Researcher: The target is a LysR family transcriptional regulator from Spirochaetales: MDLDHRFGVRFTLKGSCGPFFGPGVVRLLCHIRSGLSLNKAAREMRMAYSKAWRIVKEAEKEFGFPLLESSIGGRDGGGSRLTSRGESVLDAYLLIEHQLLETAQRLYDQQLEPLLNPPK

The starting nanobody, numbered sequentially along its chain, is: EVQLVESGGGTVQPGGSLRLSCEVSGTNIIVFRMGWDRQAPGKQRELVATIEGYRIEIYADSVKGRFAISRDKDKNTVYLEMNNLKPEDTAVYYCDVRGYSRRAGEIGPSWGQGTQVTVSS

The predicted pose of the binder on its target:
């Protein structure tokens, strides 16, 4: 299935100094949840490891709790997995995003699409 | 309650193709993660592919470039296009989902009964 929307929706949590939790860090965390180390997840996103580390730490600072924890015996000396609270905020984000997209699609179809493609 | 129906499995020769589908049904459920696991005889269940959130597609290294996951925008149906199949792809393929319903709260992880894929010469 192709989710080719004629619009996009970006859901981003804002903290004291601006955005801190949105599509980028969420994608990174999804890769880690699937079993990748932080380093490999960053590589999948074509992101420098240092940047991946910083955006996770910034999100942890804003939430006030860890999103990642070390796994013992990681191959690159520091495997990671999501904390229980990390899993919870990731799931909540994905649920909110899904509902926003469904609602936006419905409203677009009802209120904007007819103006762009009027019936004749 | 979530109900899962997988289909599309079968027997093919190496290099062949199959398309798996999984229809997820339930009243008032929002499915925010849909994917596929597989389990070969004597091996642990492993992730094959999943879609999370807005178009986040994740693939196991062993299937990248050969498999494509997609989701039907009009229903909770997920597909797995499997191309250039190899004997090591032989396994039971399970659809898995994670969702939410207002009545039951968090749903999943839930798995279907599985569909057999066999790649043999």
């Amino acid at each position: 299935m192709d989710l080719d929307h004629r619009f996009g929706v970006r859901f981003t949590l804002k903290g004291s100094c601006g955005p801190f939790f949105g599509p980028g860090v969420v994608r990174l965390l999804c890769h880690i949840r699937s079993g990748l180390s932080l380093n490999k997840a960053a590589r999948e996103m074509r992101m420098a490891y240092s940047k991946a580390w910083r955006i996770v730490k910034e999100a942890e600072k804003e939430f006030g709790f860890p999103l990642l924890e070390s796994s013992i015996g990681g191959r690159d000396g520091g495997g990671s997995r999501l904390t229980s609270r990390g899993e919870s905020v990731l799931d909540a984000y994905l649920l909110i995003e899904h509902q926003l997209l469904e609602t936006a699609q419905r409203l677009y179809d009802q209120q904007l699409e007819p103006l762009l493609n009027p019936p004749k | 309650e979530v109900q899962l129906v997988e289909s599309g499995g079968g027997t093919v020769q190496p290099g062949g193709s199959l398309r798996l589908s999984c229809e997820v049904s339930g009243t008032n459920i929002i499915v925010f993660r849909m994917g596929w696991d597989r389990q070969a005889p004597g091996k642990q269940r492993e992730l094959v592919a999943t879609i999370e959130g807005y178009r986040i597609e994740i693939y196991a290294d062993s299937v990248k470039g050969r498999f494509a996951i997609s989701r039907d925008k009009d229903k909770n149906t997920v597909y797995l296009e499997m191309n250039n199949l190899k004997p090591e792809d032989t396994a039971v393929y399970y659809c898995d989902v994670r969702g939410y319903s207002r009545r039951a709260g968090e749903i999943g992880p839930s798995w279907g009964q599985g569909t057999q894929v066999t790649v043999s010469s």

Modeller: Nothing here is measured; all structures and effects on binding are predictions.

Researcher: Is E52D, in the binder's CDR2, an improvement or a regression over the starting design?

Modeller: A large predicted regression. E52 packs against the target's C30 and L94 and forms a salt bridge with its R33. Aspartate keeps the charge but is one carbon shorter, so reach may matter. The candidate has no reliable placement, leaving its contacts unknown.

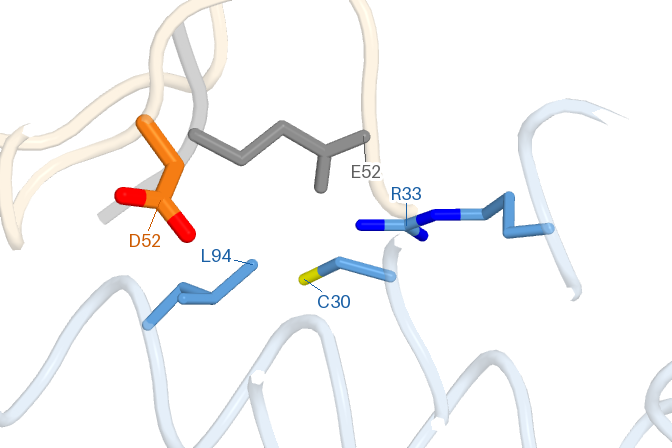
E52D overlaid on the starting pose, with the old side chain gray, the new one orange and target C30, R33 and L94 blue. Here and below, any dashes link polar atoms that lie close in one sampled model; some don't hold up in repeat predictions, and the text doesn't count them.

Researcher: Imagine the start with I56V/Y100F. How would its affinity compare?

Modeller: Predicted affinity is lower. I56 in CDR2 lies against target R27 and C30, and Y100 in CDR3 against L95. The edits remove a carbon and a hydroxyl, but the docking is uncertain and neither can be singled out.

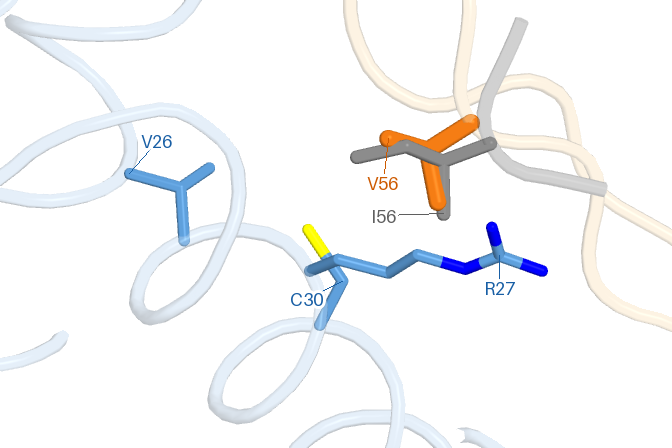
I56V beside target V26, R27 and C30.

Researcher: What happens when the binder carries I58S/R98D?

Modeller: Predicted binding deteriorates sharply, with no dependable pose. I58 in CDR2 covers target C30, H31 and S34, while R98 in CDR3 pairs with D91. Serine offers less packing surface and aspartate could repel D91, so either may contribute.

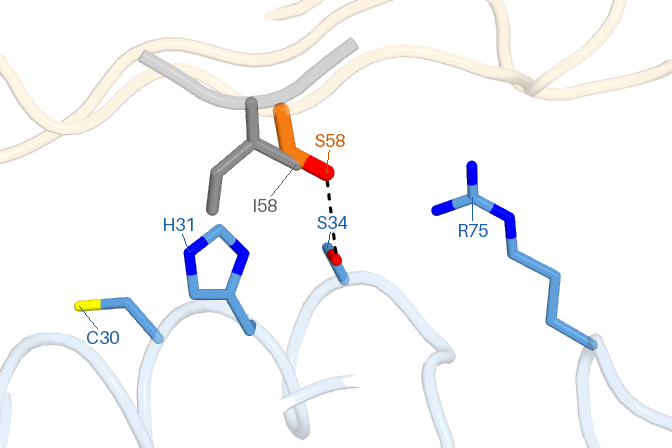
I58S with target C30, H31, S34 and R75.

Researcher: True or false: V31L, in CDR1, strengthens binding.

Modeller: False; it is predicted to weaken. V31 only grazes target H98, and the leucine candidate cannot be placed confidently. So little contact does not explain the loss.

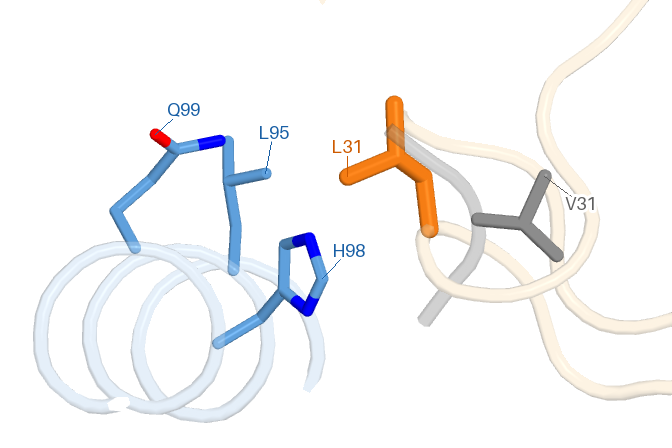
V31L near target L95, H98 and Q99.

Researcher: Is F32N/E52Q a step forward or back?

Modeller: A long step back in the predictions, without a trustworthy pose. F32 in CDR1 rests on target D91, L94 and L95. Asparagine puts a small polar group by those leucines, while glutamine at 52 removes the charge that pairs with target R33. Their effects cannot be separated.

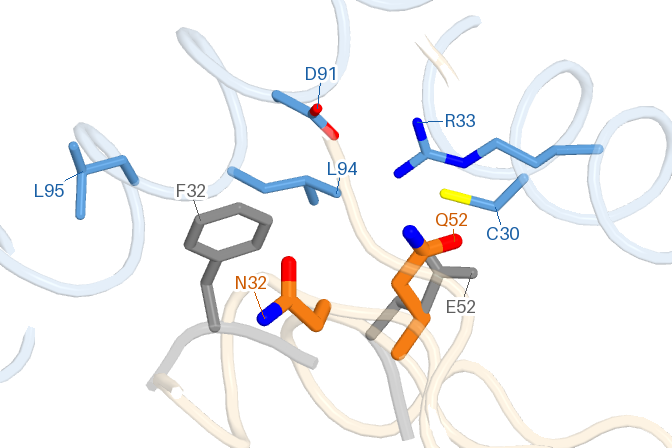
F32N/E52Q with target C30, R33, D91, L94 and L95.

Researcher: How would a version with E52R/R98W compare?

Modeller: Its computed affinity is much lower, and its position unresolved. Both original residues make salt bridges. Arginine at 52 would face the like-charged target R33, and tryptophan at 98 cannot supply a charge for D91.

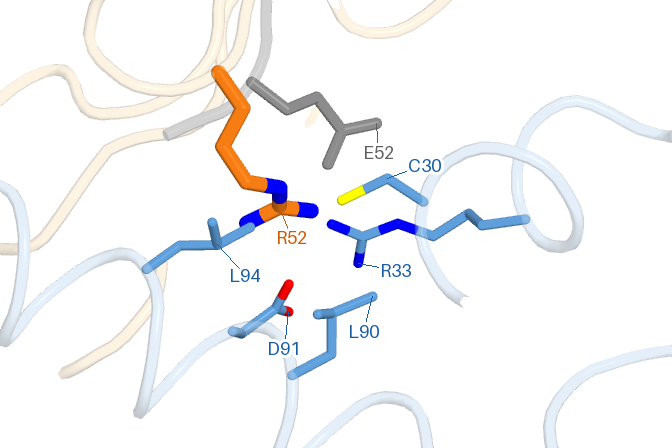
E52R overlaid on the starting pose, near target C30, R33, D91 and L94.

Researcher: What does F32V/Y100W do?

Modeller: Binding probably deteriorates. Both original rings touch target L95, and here one gives way to a small side chain while the other grows. With no convincing pose, there is no sign that one compensates for the other.

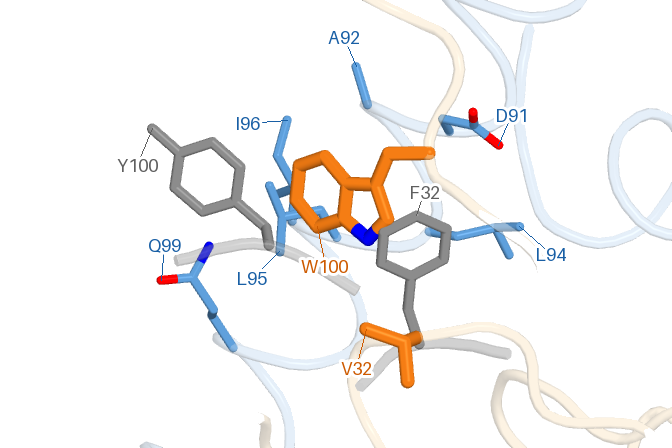
F32V/Y100W overlaid on the starting pose, near target D91, L94 and L95.

Researcher: True or false: G53Y, in CDR2, tightens binding.

Modeller: False; modelled binding is weaker and the placement doubtful. G53 just brushes target L94 and E97. There may be little room for a side chain, or the loop may need glycine's backbone freedom.

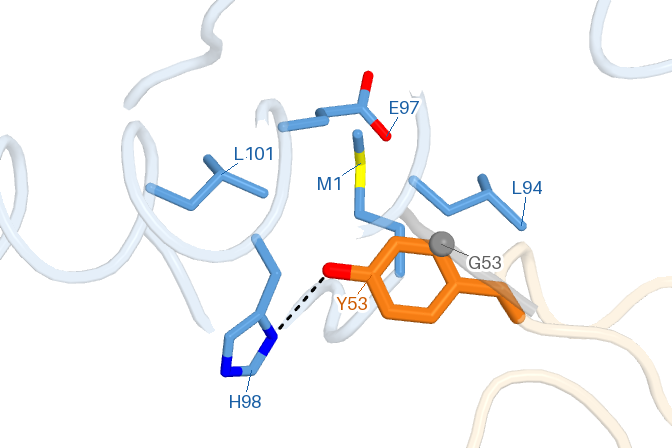
G53Y among target L94, E97, H98 and L101.

Researcher: Is Y100M alone an improvement or a regression?

Modeller: Neither; it is predicted to perform on par. Methionine packs against target L95 as tyrosine does, suggesting this contact needs neither ring nor hydroxyl. The edit is not kept, and the starting design remains the current lead.

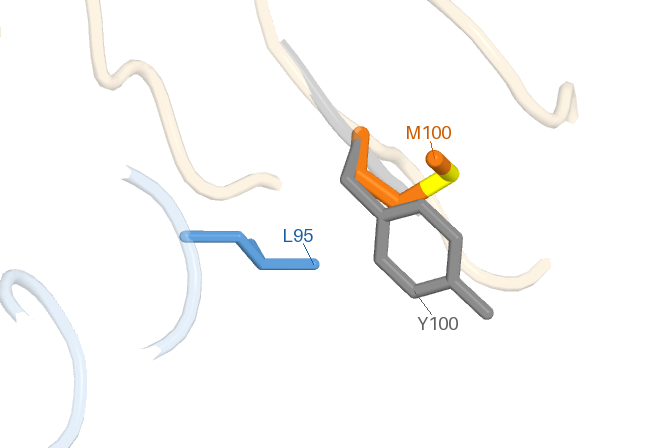
Y100M against target L95.

Researcher: Picture the current lead with G53N/Y100L. Where does its affinity fall?

Modeller: Below the lead's, by prediction, with no settled pose. Leucine is hydrophobic like the tolerated methionine, though branched, and asparagine again adds bulk near target L94 and E97. That fits a preference for glycine at 53 without isolating it.

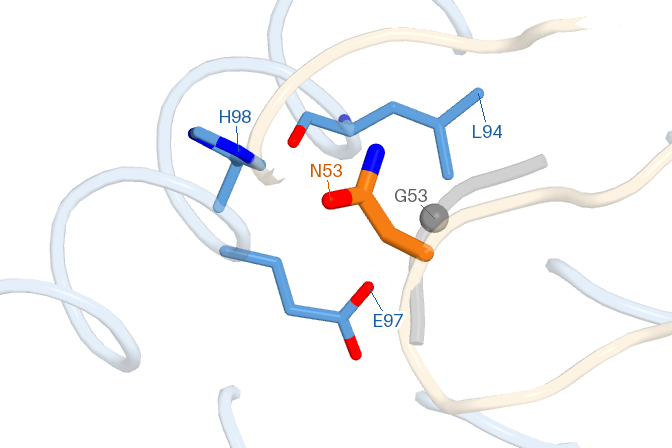
G53N overlaid on the starting pose, beside target L94, E97 and H98.

Researcher: What happens with F32R?

Modeller: Computed binding falls steeply. Arginine could in principle pair with target D91, but no credible pose emerges. Phenylalanine also covers L94 and L95, which probably suit a hydrophobic ring better than a charge.

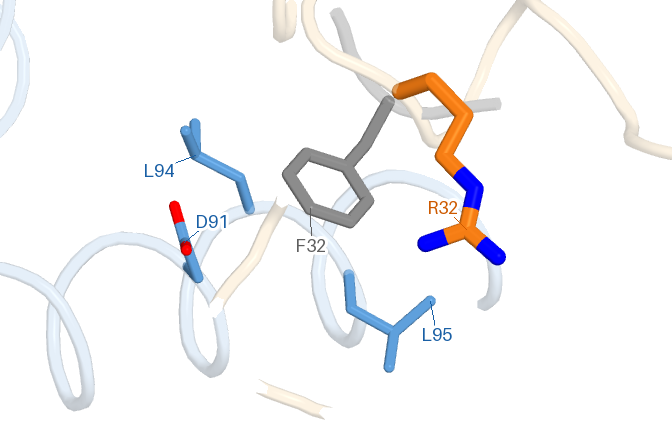
F32R overlaid on the starting pose, by target D91, L94 and L95.

Researcher: True or false: E52Y strengthens binding.

Modeller: False; the prediction is weaker binding and an uncertain placement. Tyrosine might pack near target C30 and L94, but cannot form the salt bridge with target R33. Together with E52D, this suggests that both charge and length matter.

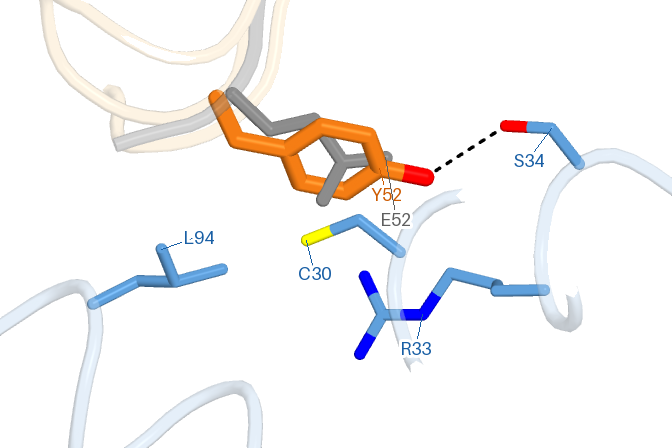
E52Y with target C30, R33, S34 and L94.

Researcher: Is I58T/Y100W a gain or a loss?

Modeller: A predicted loss. T58 hydrogen-bonds to target H31 and touches S34 and L36, but leaves C30. W100 keeps L95 and adds D91, and binder T50 gains a hydrogen bond to S34. Meanwhile, binder I30 loses target Q99 and F32 loses D91. The new contacts apparently fail to repay the lost packing.

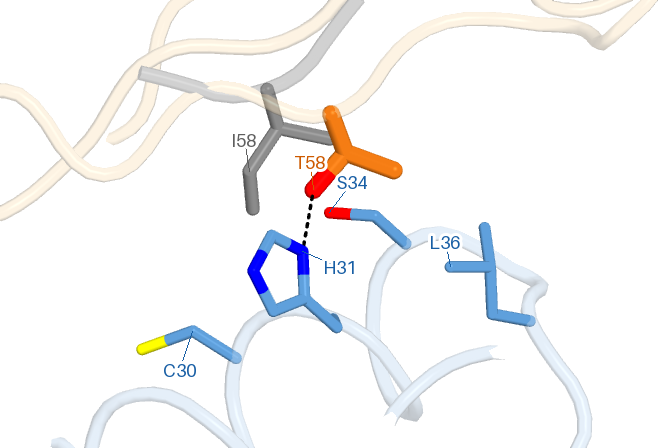
I58T beside target C30, H31, S34 and L36.

Researcher: Suppose the only edit is Y54P, in CDR2. How does affinity compare?

Modeller: It is predicted to be higher. Proline retains tyrosine's packing against target E97 and L101. A backbone hydrogen bond to E97 disappears, but the neighbouring binder R55 gains a salt bridge with that glutamate. Proline restricts the backbone and may hold the loop in a shape that presents R55. This candidate becomes the current lead.

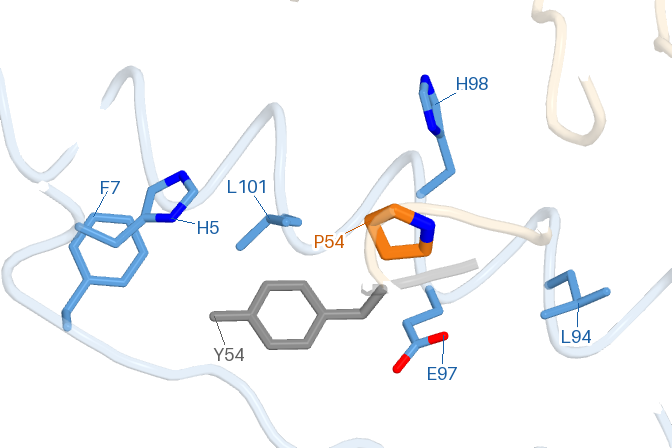
Y54P near target L94, E97, H98 and L101.

Researcher: What happens when that lead also carries R33S/G99A?

Modeller: Predicted binding improves greatly. The binder's R33, in CDR1, sits near the target's R33, so serine plausibly relieves repulsion while only skimming L94. Position 99, in CDR3, makes no stable target contact as glycine or alanine, though alanine could stiffen the loop. Binder F32 takes over target H98 from I30, R55 adds packing on E97, and R98 packs against target R33. The credit belongs to the pair, and both edits join the current lead.

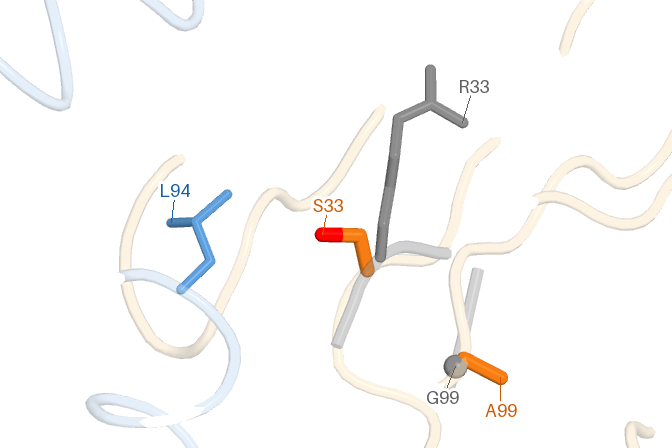
R33S/G99A with target L94.

Researcher: True or false: adding F32L/R55E strengthens binding.

Modeller: False; modelled binding is far weaker and the binder shifts. F32 spans target D91, L94, L95 and H98, whereas leucine keeps only L95. R55 pairs with E97 and hydrogen-bonds to the backbone of target V9; glutamate holds neither and may be repelled by E97. Binder R98 also loses a salt bridge with E87.

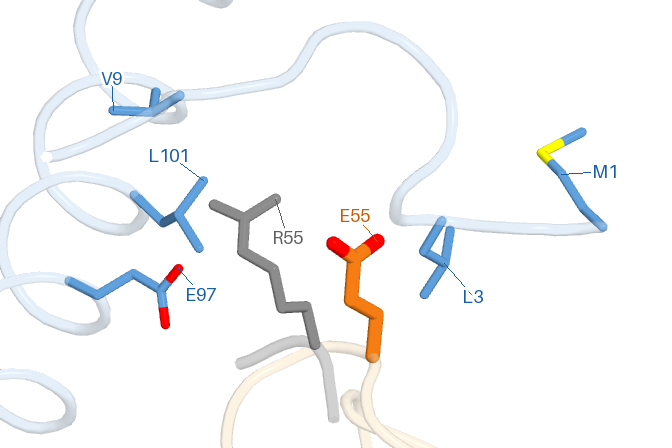
R55E near target V9, E97 and L101.

Researcher: Is S33R/R55G an improvement or a regression over the current lead?

Modeller: A large regression in the predictions. Arginine at binder position 33 brings back the like-charge approach to target R33, and glycine at 55 gives up V9 and E97. Binder R98 again loses E87. A99 is still present, but because R55 also changes, this does not isolate the serine's contribution.

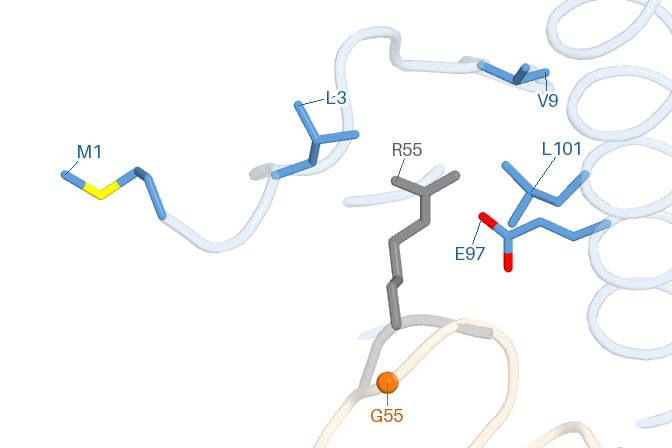
R55G near target V9, E97 and L101.

Researcher: How would the current lead fare with I58W?

Modeller: Its expected affinity is much lower. Isoleucine fits against target C30 and H31, while tryptophan touches only S34. The binder moves, F32 and P54 lose target H98, and R55 loses its hydrogen bond to V9. The ring seems too bulky for this spot, disturbing distant contacts too.

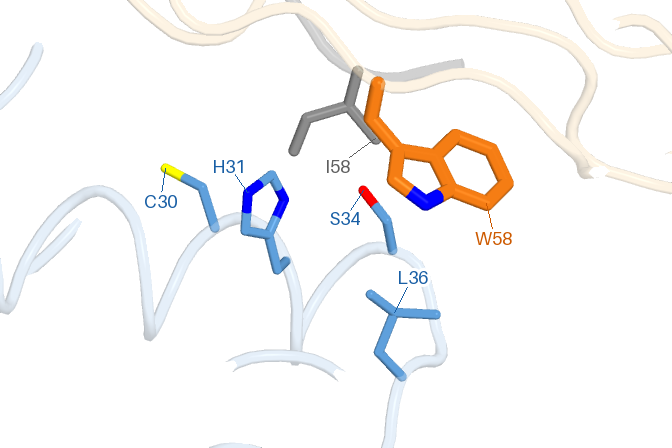
I58W with target C30, H31, S34 and L36.

Researcher: Which design comes out best overall?

Modeller: The one carrying R33S/Y54P/G99A, predicted to bind far better than the start, with a confidently modelled interface: EVQLVESGGGTVQPGGSLRLSCEVSGTNIIVFSMGWDRQAPGKQRELVATIEGPRIEIYADSVKGRFAISRDKDKNTVYLEMNNLKPEDTAVYYCDVRAYSRRAGEIGPSWGQGTQVTVSS

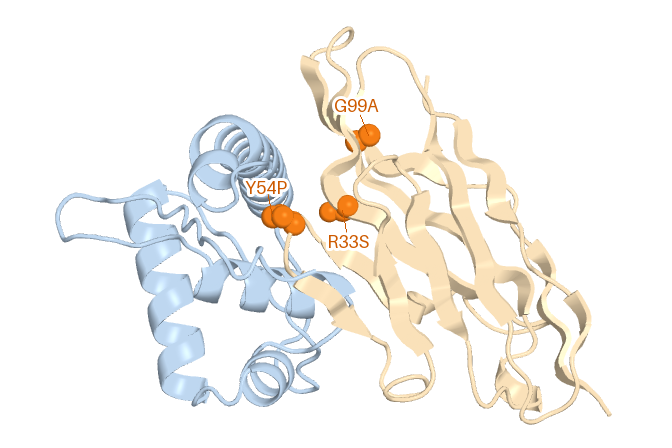
The final complex, with the target pale blue, the binder pale orange and the side chains changed from the start as orange spheres.

Researcher: What does this target want from a binder?

Modeller: The predictions favor hydrophobic packing on two helical stretches, supported by matched charges. Around target L94, L95 and H98, they favor phenylalanine at binder position 32, with tyrosine or methionine at 100 against L95. Around target C30, they favor the isoleucines at 56 and 58, although 56 never changes alone. Binder E52 pairs with target R33, R55 with E97, and R98 with E87 and D91; the evidence for those arginines comes from contacts and combined edits. Proline suits 54, and serine at 33 does well together with alanine at 99.

They disfavor shortening E52 or removing its charge, enlarging V31, G53 or I58, and putting arginine at 32. A positive charge at binder position 33, facing the target's own arginine, is probably best avoided too.